Nanobody mutations against a response regulator

This site poses a problem of mixed chemistry: nonpolar side chains lie among acidic and basic ones, and a binder has to accommodate both. The target is a response regulator transcription factor from the Terrabacteria group, possibly a single domain of it. Every structure and outcome here comes from computer prediction, and none has been tested experimentally.

Target sequence: MKLAAVVADLMMYSRIEAVASAAGAGLVRVDTPAELPPPGELDLVLIDWSARHPDWAKAIRGWLGSNTSARVIMFGQHTDLVAHREARAAGLGPMVARSKLISDLARLID

Starting nanobody: QVQLVESGGGLVQVGGSLRLSCVVSGSAFDYATAGWYRQAPGKRREMVADISVQGTTNYAGSVKGRFTISRDNAKKTSYLQMNNVKPEDTGVYYCRLKLLREYWGQGTQVTVSS

Residues are numbered sequentially along each chain, not by an antibody scheme. The nanobody meets the target with all three binding loops, CDR1, CDR2 and CDR3. Each step mutates the best design so far, called the reference, and is compared with it.

Step 1. What does L99N in CDR3 do? Result: It ranks far worse. The binder's L99 rests against target R71 and L108, with a backbone hydrogen bond to R71. The variant has no reliable pose, perhaps because a small polar amide cannot replace leucine's nonpolar contact.

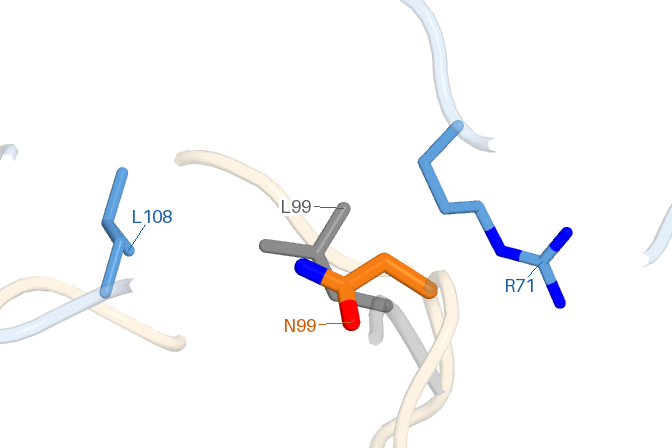
L99N overlaid on the reference pose near target R71 and L108, with the old side chain gray, the new one orange and target residues blue. Each close-up shows one of several predicted models, with close polar atoms joined by dashes; only those that persist from model to model count as bonds in the text.

Step 2. How does D30E in CDR1 fare? Result: It is expected to reduce affinity. The binder's D30 forms a salt bridge with target K100 while lying near the like-charged D104. Glutamate keeps the charge, yet the model cannot place the variant confidently, which suggests that side-chain length matters.

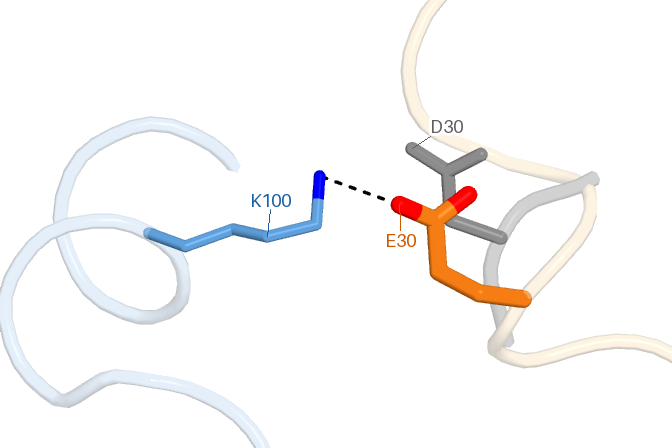
D30E beside target K100.

Step 3. What follows from L99D? Result: The variant is predicted to bind far worse. An acid might pair with target R71, but no dependable pose emerges. As with asparagine, losing leucine's nonpolar contact with R71 and L108 is the likely cost.

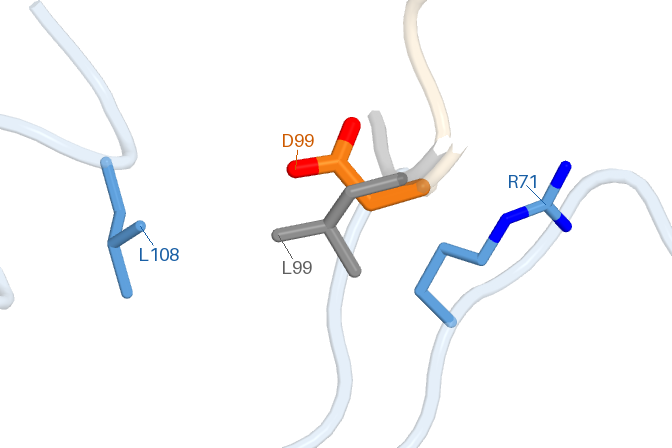
L99D overlaid on the reference pose near target R71 and L108.

Step 4. What is the effect of T57A in CDR2? Result: It ranks about the same and is not kept. Neither side chain makes lasting contact with the target. Binder K76 now comes near the like-charged target K100, with no evident consequence.

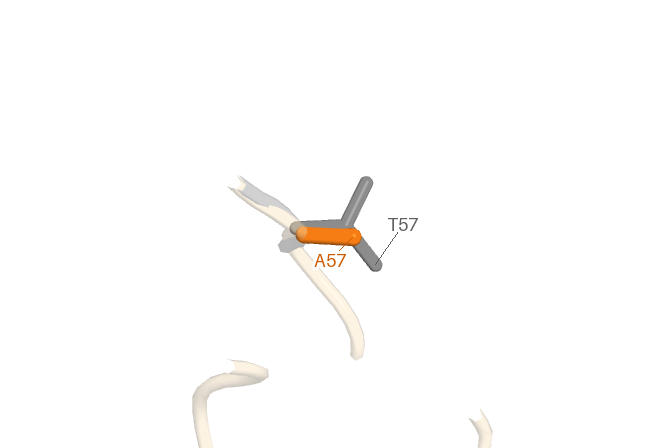
T57A, with the old binder overlaid on the new pose and no target residue close enough to draw.

Step 5. How does S27T/L100S, spanning CDR1 and CDR3, compare? Result: It ranks worse. Binder S27 only grazes target D104 and R107, whereas binder L100 lies against M1, D43, L44 and R71. The variant's placement is uncertain. Serine would give up much of leucine's packing, but the two mutations cannot be judged separately.

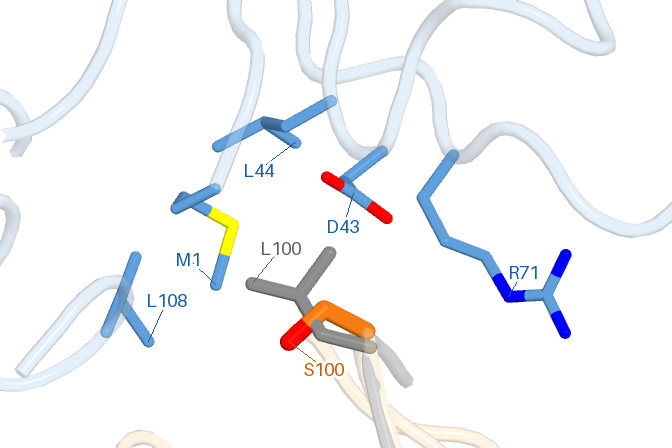
L100S overlaid on the reference pose near target M1, D43, L44, R71 and L108.

Step 6. What does K98E in CDR3 do? Result: It is expected to enhance affinity and becomes the reference. The binder's lysine holds a positive charge near target R71, while glutamate forms a salt bridge with that arginine. The gain could come from relieving repulsion, adding attraction or both.

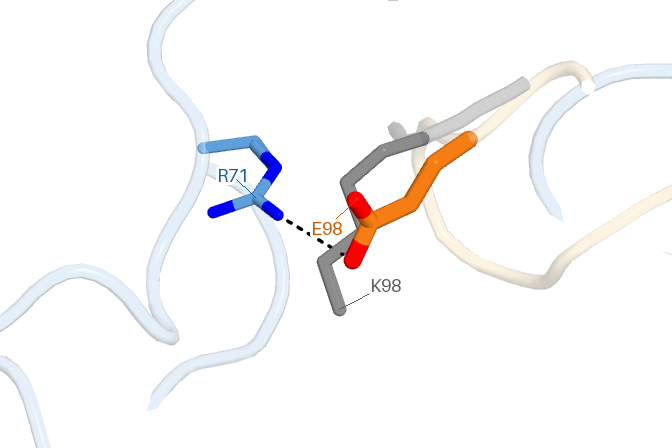
K98E beside target R71.

Step 7. What happens with A28Y/L100F? Result: The pair is predicted to bind far worse. In CDR1, A28 just brushes target L108, whereas tyrosine contacts R71, I73 and L108 and hydrogen-bonds to R71 and the L108 backbone. At binder position 100, phenylalanine keeps R71 and gains V72 but loses leucine's contacts with M1, D43, L44 and I109. The nanobody sits differently, possibly displaced by the added bulk, though neither mutation can be singled out.

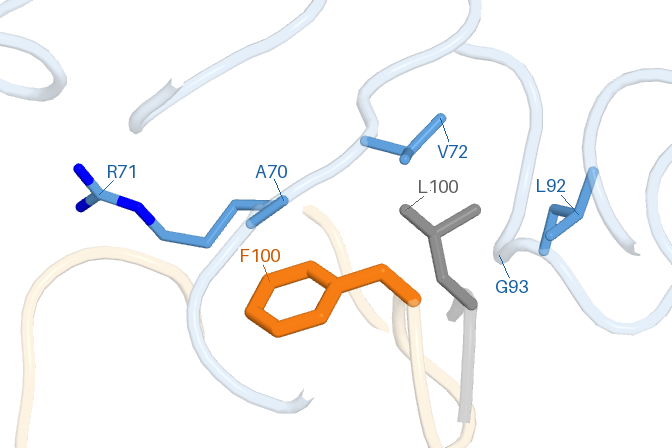
L100F near target R71, V72, L92 and G93, with the old binder overlaid on the new pose.

Step 8. How does L99R/R101Y in CDR3 fare? Result: It ranks far worse. In the reference, binder L99 lies against target R71, and binder R101 hydrogen-bonds to the backbone of D110. The variant yields no trustworthy pose. A new positive charge beside R71 and the loss of that hydrogen bond are both plausible causes.

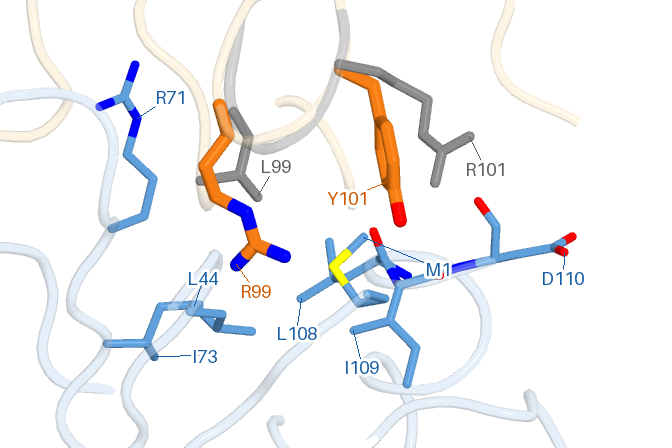
L99R/R101Y overlaid on the reference pose near target R71, L108 and D110.

Step 9. What does R101Y do alone? Result: It is expected to reduce affinity greatly. The model again finds no settled pose, so this mutation is damaging enough without L99R. Tyrosine probably cannot reproduce the arginine's hydrogen bond to the backbone of D110, the target's last residue.

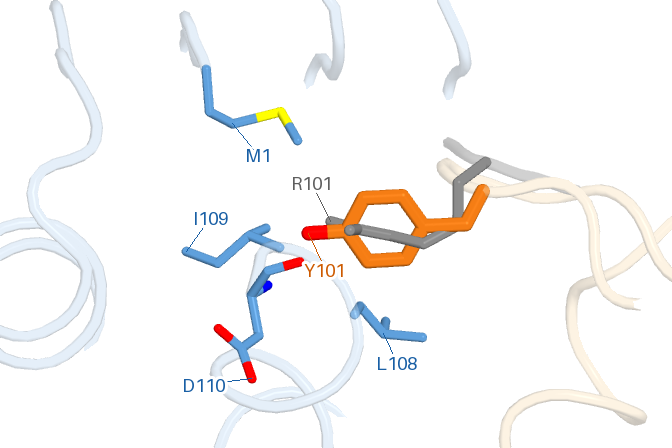
R101Y overlaid on the reference pose near target M1, L108, I109 and D110.

Step 10. What is the effect of R101F? Result: It ranks far worse. Phenylalanine has no side-chain donor for the target's D110 backbone, and the pose is unresolved. Both aromatic replacements suggest that this spot favors arginine's reach, charge and hydrogen bonding.

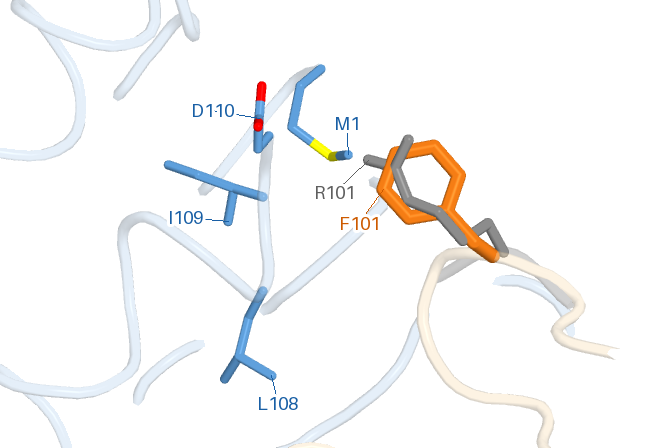
R101F overlaid on the reference pose near target M1, L108, I109 and D110.

Step 11. What follows from A28V in CDR1? Result: The variant is predicted to bind better and becomes the reference. Alanine and valine both make only glancing contact with target L108, so the contacts do not explain the gain.

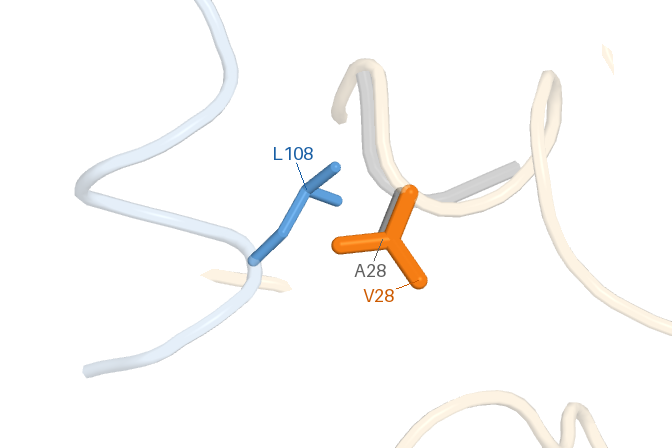
A28V beside target L108.

Step 12. How does S27L/L99F compare? Result: It ranks better, and both mutations are carried forward. In the reference, binder S27 hydrogen-bonds to target D104 and R107; leucine instead packs against those helix residues and L108. Phenylalanine at 99 lacks the earlier backbone hydrogen bond to R71, but keeps the packing on R71 and L108 and extends it to the strand residues L44 and I73. Binder Y31 also gains contact with target P94, and binder Q54 with G91. Broader nonpolar coverage seems to outweigh the lost hydrogen bonds, although each mutation's share is unknown.

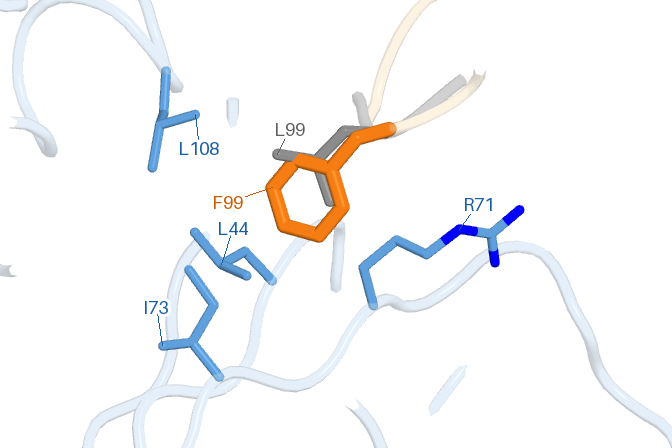
L99F among target L44, R71, I73 and L108.

Step 13. What does L27R/D30W in CDR1 do? Result: It is expected to reduce affinity sharply. Binder L27 covers target D104, R107 and L108, and D30 pairs with K100. No reliable pose remains. Arginine would bring like charge toward R107, and tryptophan cannot form the salt bridge, so either could be responsible.

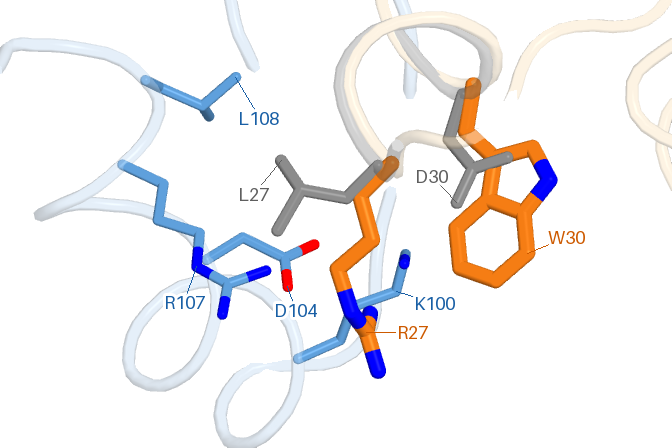
L27R/D30W overlaid on the reference pose near target K100, D104, R107 and L108.

Step 14. What happens with L27G/F99H? Result: The pair ranks far worse. Glycine removes the side chain lying on the target helix, while histidine offers a smaller, more polar ring to L44, R71, I73 and L108. The model cannot position this variant with confidence. Lost nonpolar packing is a reasonable explanation, at one position or both.

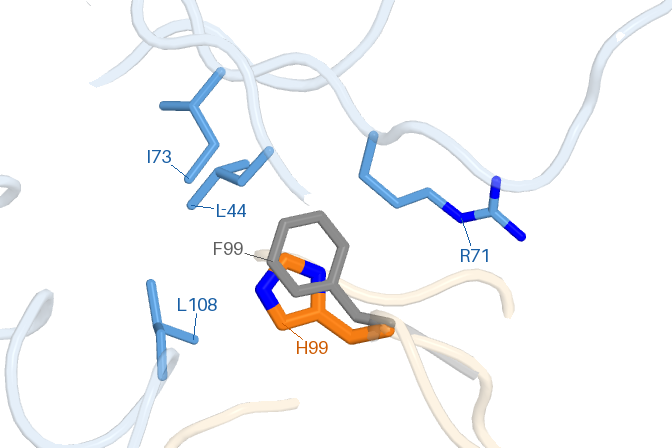
F99H overlaid on the reference pose near target L44, R71, I73 and L108.

Step 15. How does V53M in CDR2 fare? Result: It is predicted to bind far worse. Valine sits against target P94, which methionine hardly reaches despite its length. Binder Q54 gains contact with target L92 but loses G91 and its hydrogen bond to the G93 backbone, and binder Y31 loses P94. A compact, branched side chain appears to seat the nanobody better on this target loop.

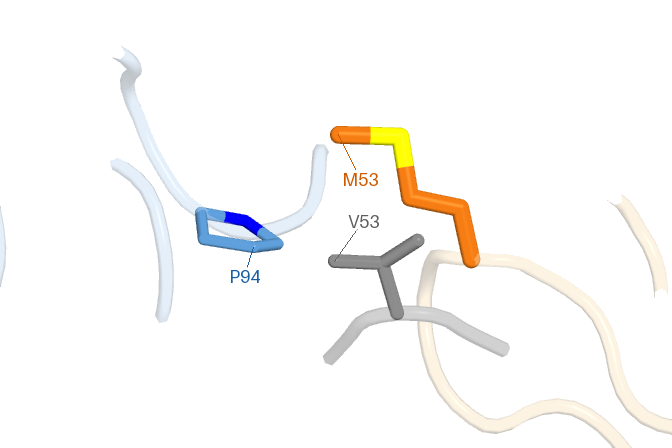
V53M beside target P94.

Step 16. What is the effect of E98Q? Result: Predicted affinity is essentially unchanged, and the reference keeps E98. The salt bridge to target R71 gives way to a faint contact, and binder F99 loses L44. Since a neutral amide serves about as well, the gain in step 6 probably owes more to removing lysine's positive charge than to forming the bridge.

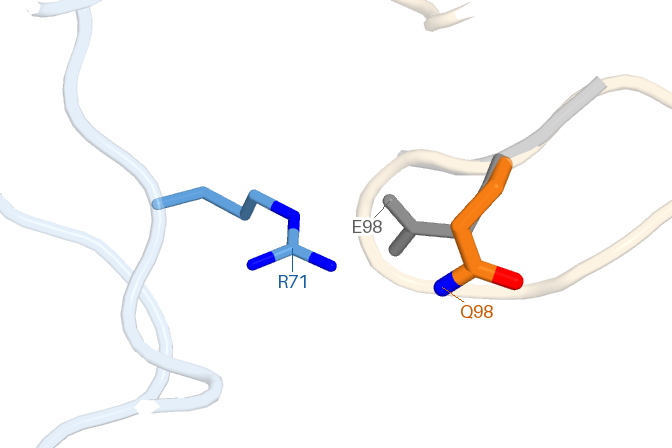
E98Q beside target R71.

Step 17. What does D30E do in the current reference? Result: It ranks far worse. Glutamate retains the salt bridge to target K100, but binder L27 loses contact with D104 and L108, and binder Y31 with P94. The longer side chain may keep its charge partner at the expense of the surrounding CDR1 packing, consistent with the preference for aspartate in step 2.

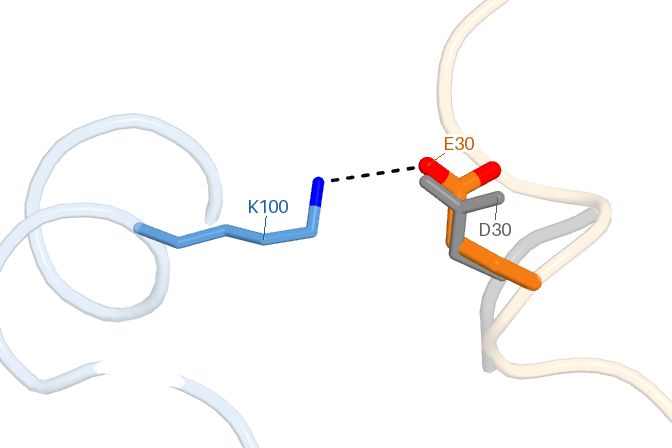
D30E beside target K100.

Step 18. What follows from Y31N in CDR1? Result: It is expected to reduce affinity greatly. The binder's tyrosine contacts target I73, P94, V96, D104 and L108 and hydrogen-bonds to D104. The variant has no well-defined pose. Asparagine can form hydrogen bonds, but presumably lacks the reach and ring surface to span this patch.

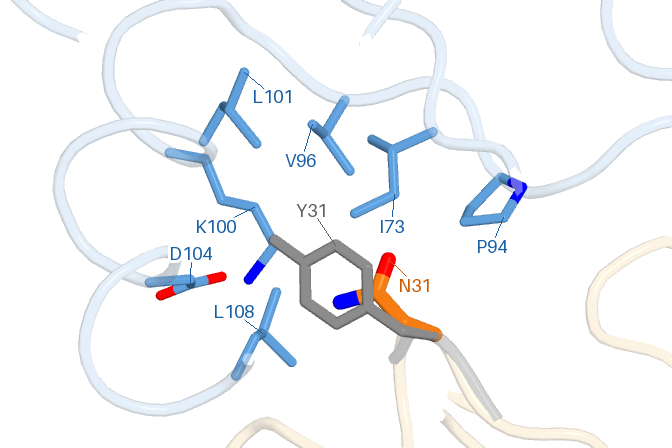
Y31N overlaid on the reference pose near target I73, P94, V96, D104 and L108.

The best design overall is the reference from step 12, carrying S27L/A28V/K98E/L99F. It ranks far better than the starting nanobody, and its interface is predicted with confidence.

Final sequence: QVQLVESGGGLVQVGGSLRLSCVVSGLVFDYATAGWYRQAPGKRREMVADISVQGTTNYAGSVKGRFTISRDNAKKTSYLQMNNVKPEDTGVYYCRLEFLREYWGQGTQVTVSS

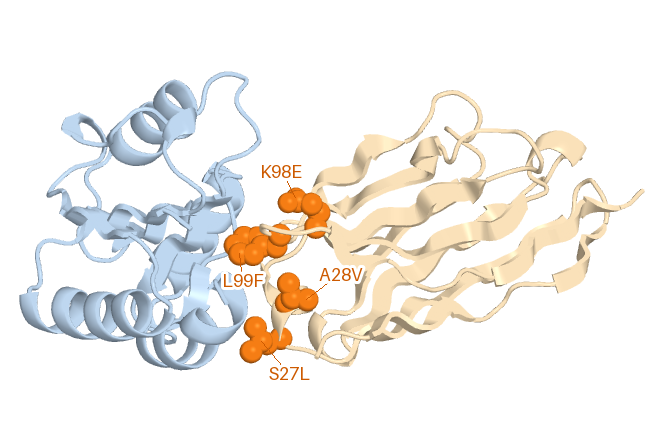
The final complex, with the target pale blue, the binder pale orange and the side chains that differ from the start as orange spheres.

The predictions favor nonpolar coverage of the target patch around L44, I73, V96 and L108. On the binder, that means tyrosine at 31, which also hydrogen-bonds to target D104, and a large hydrophobic residue at 99. F99 and L27 are favored as a pair, and valine is preferred to alanine at 28. Compact V53 suits target P94, with Q54 bonding to the G93 backbone beside it. Binder L100 appears worth keeping, though it is only ever changed alongside another residue.

Around this patch, the predictions favor the short acid D30 against target K100, binder R101 against the backbone at the target's C-terminus, and glutamate or glutamine at 98 beside target R71. They disfavor lysine at 98, small polar residues at 31 or 99, aromatic rings at 101, and longer side chains at 30 or 53, even when the replacement keeps the same charge or nonpolar character.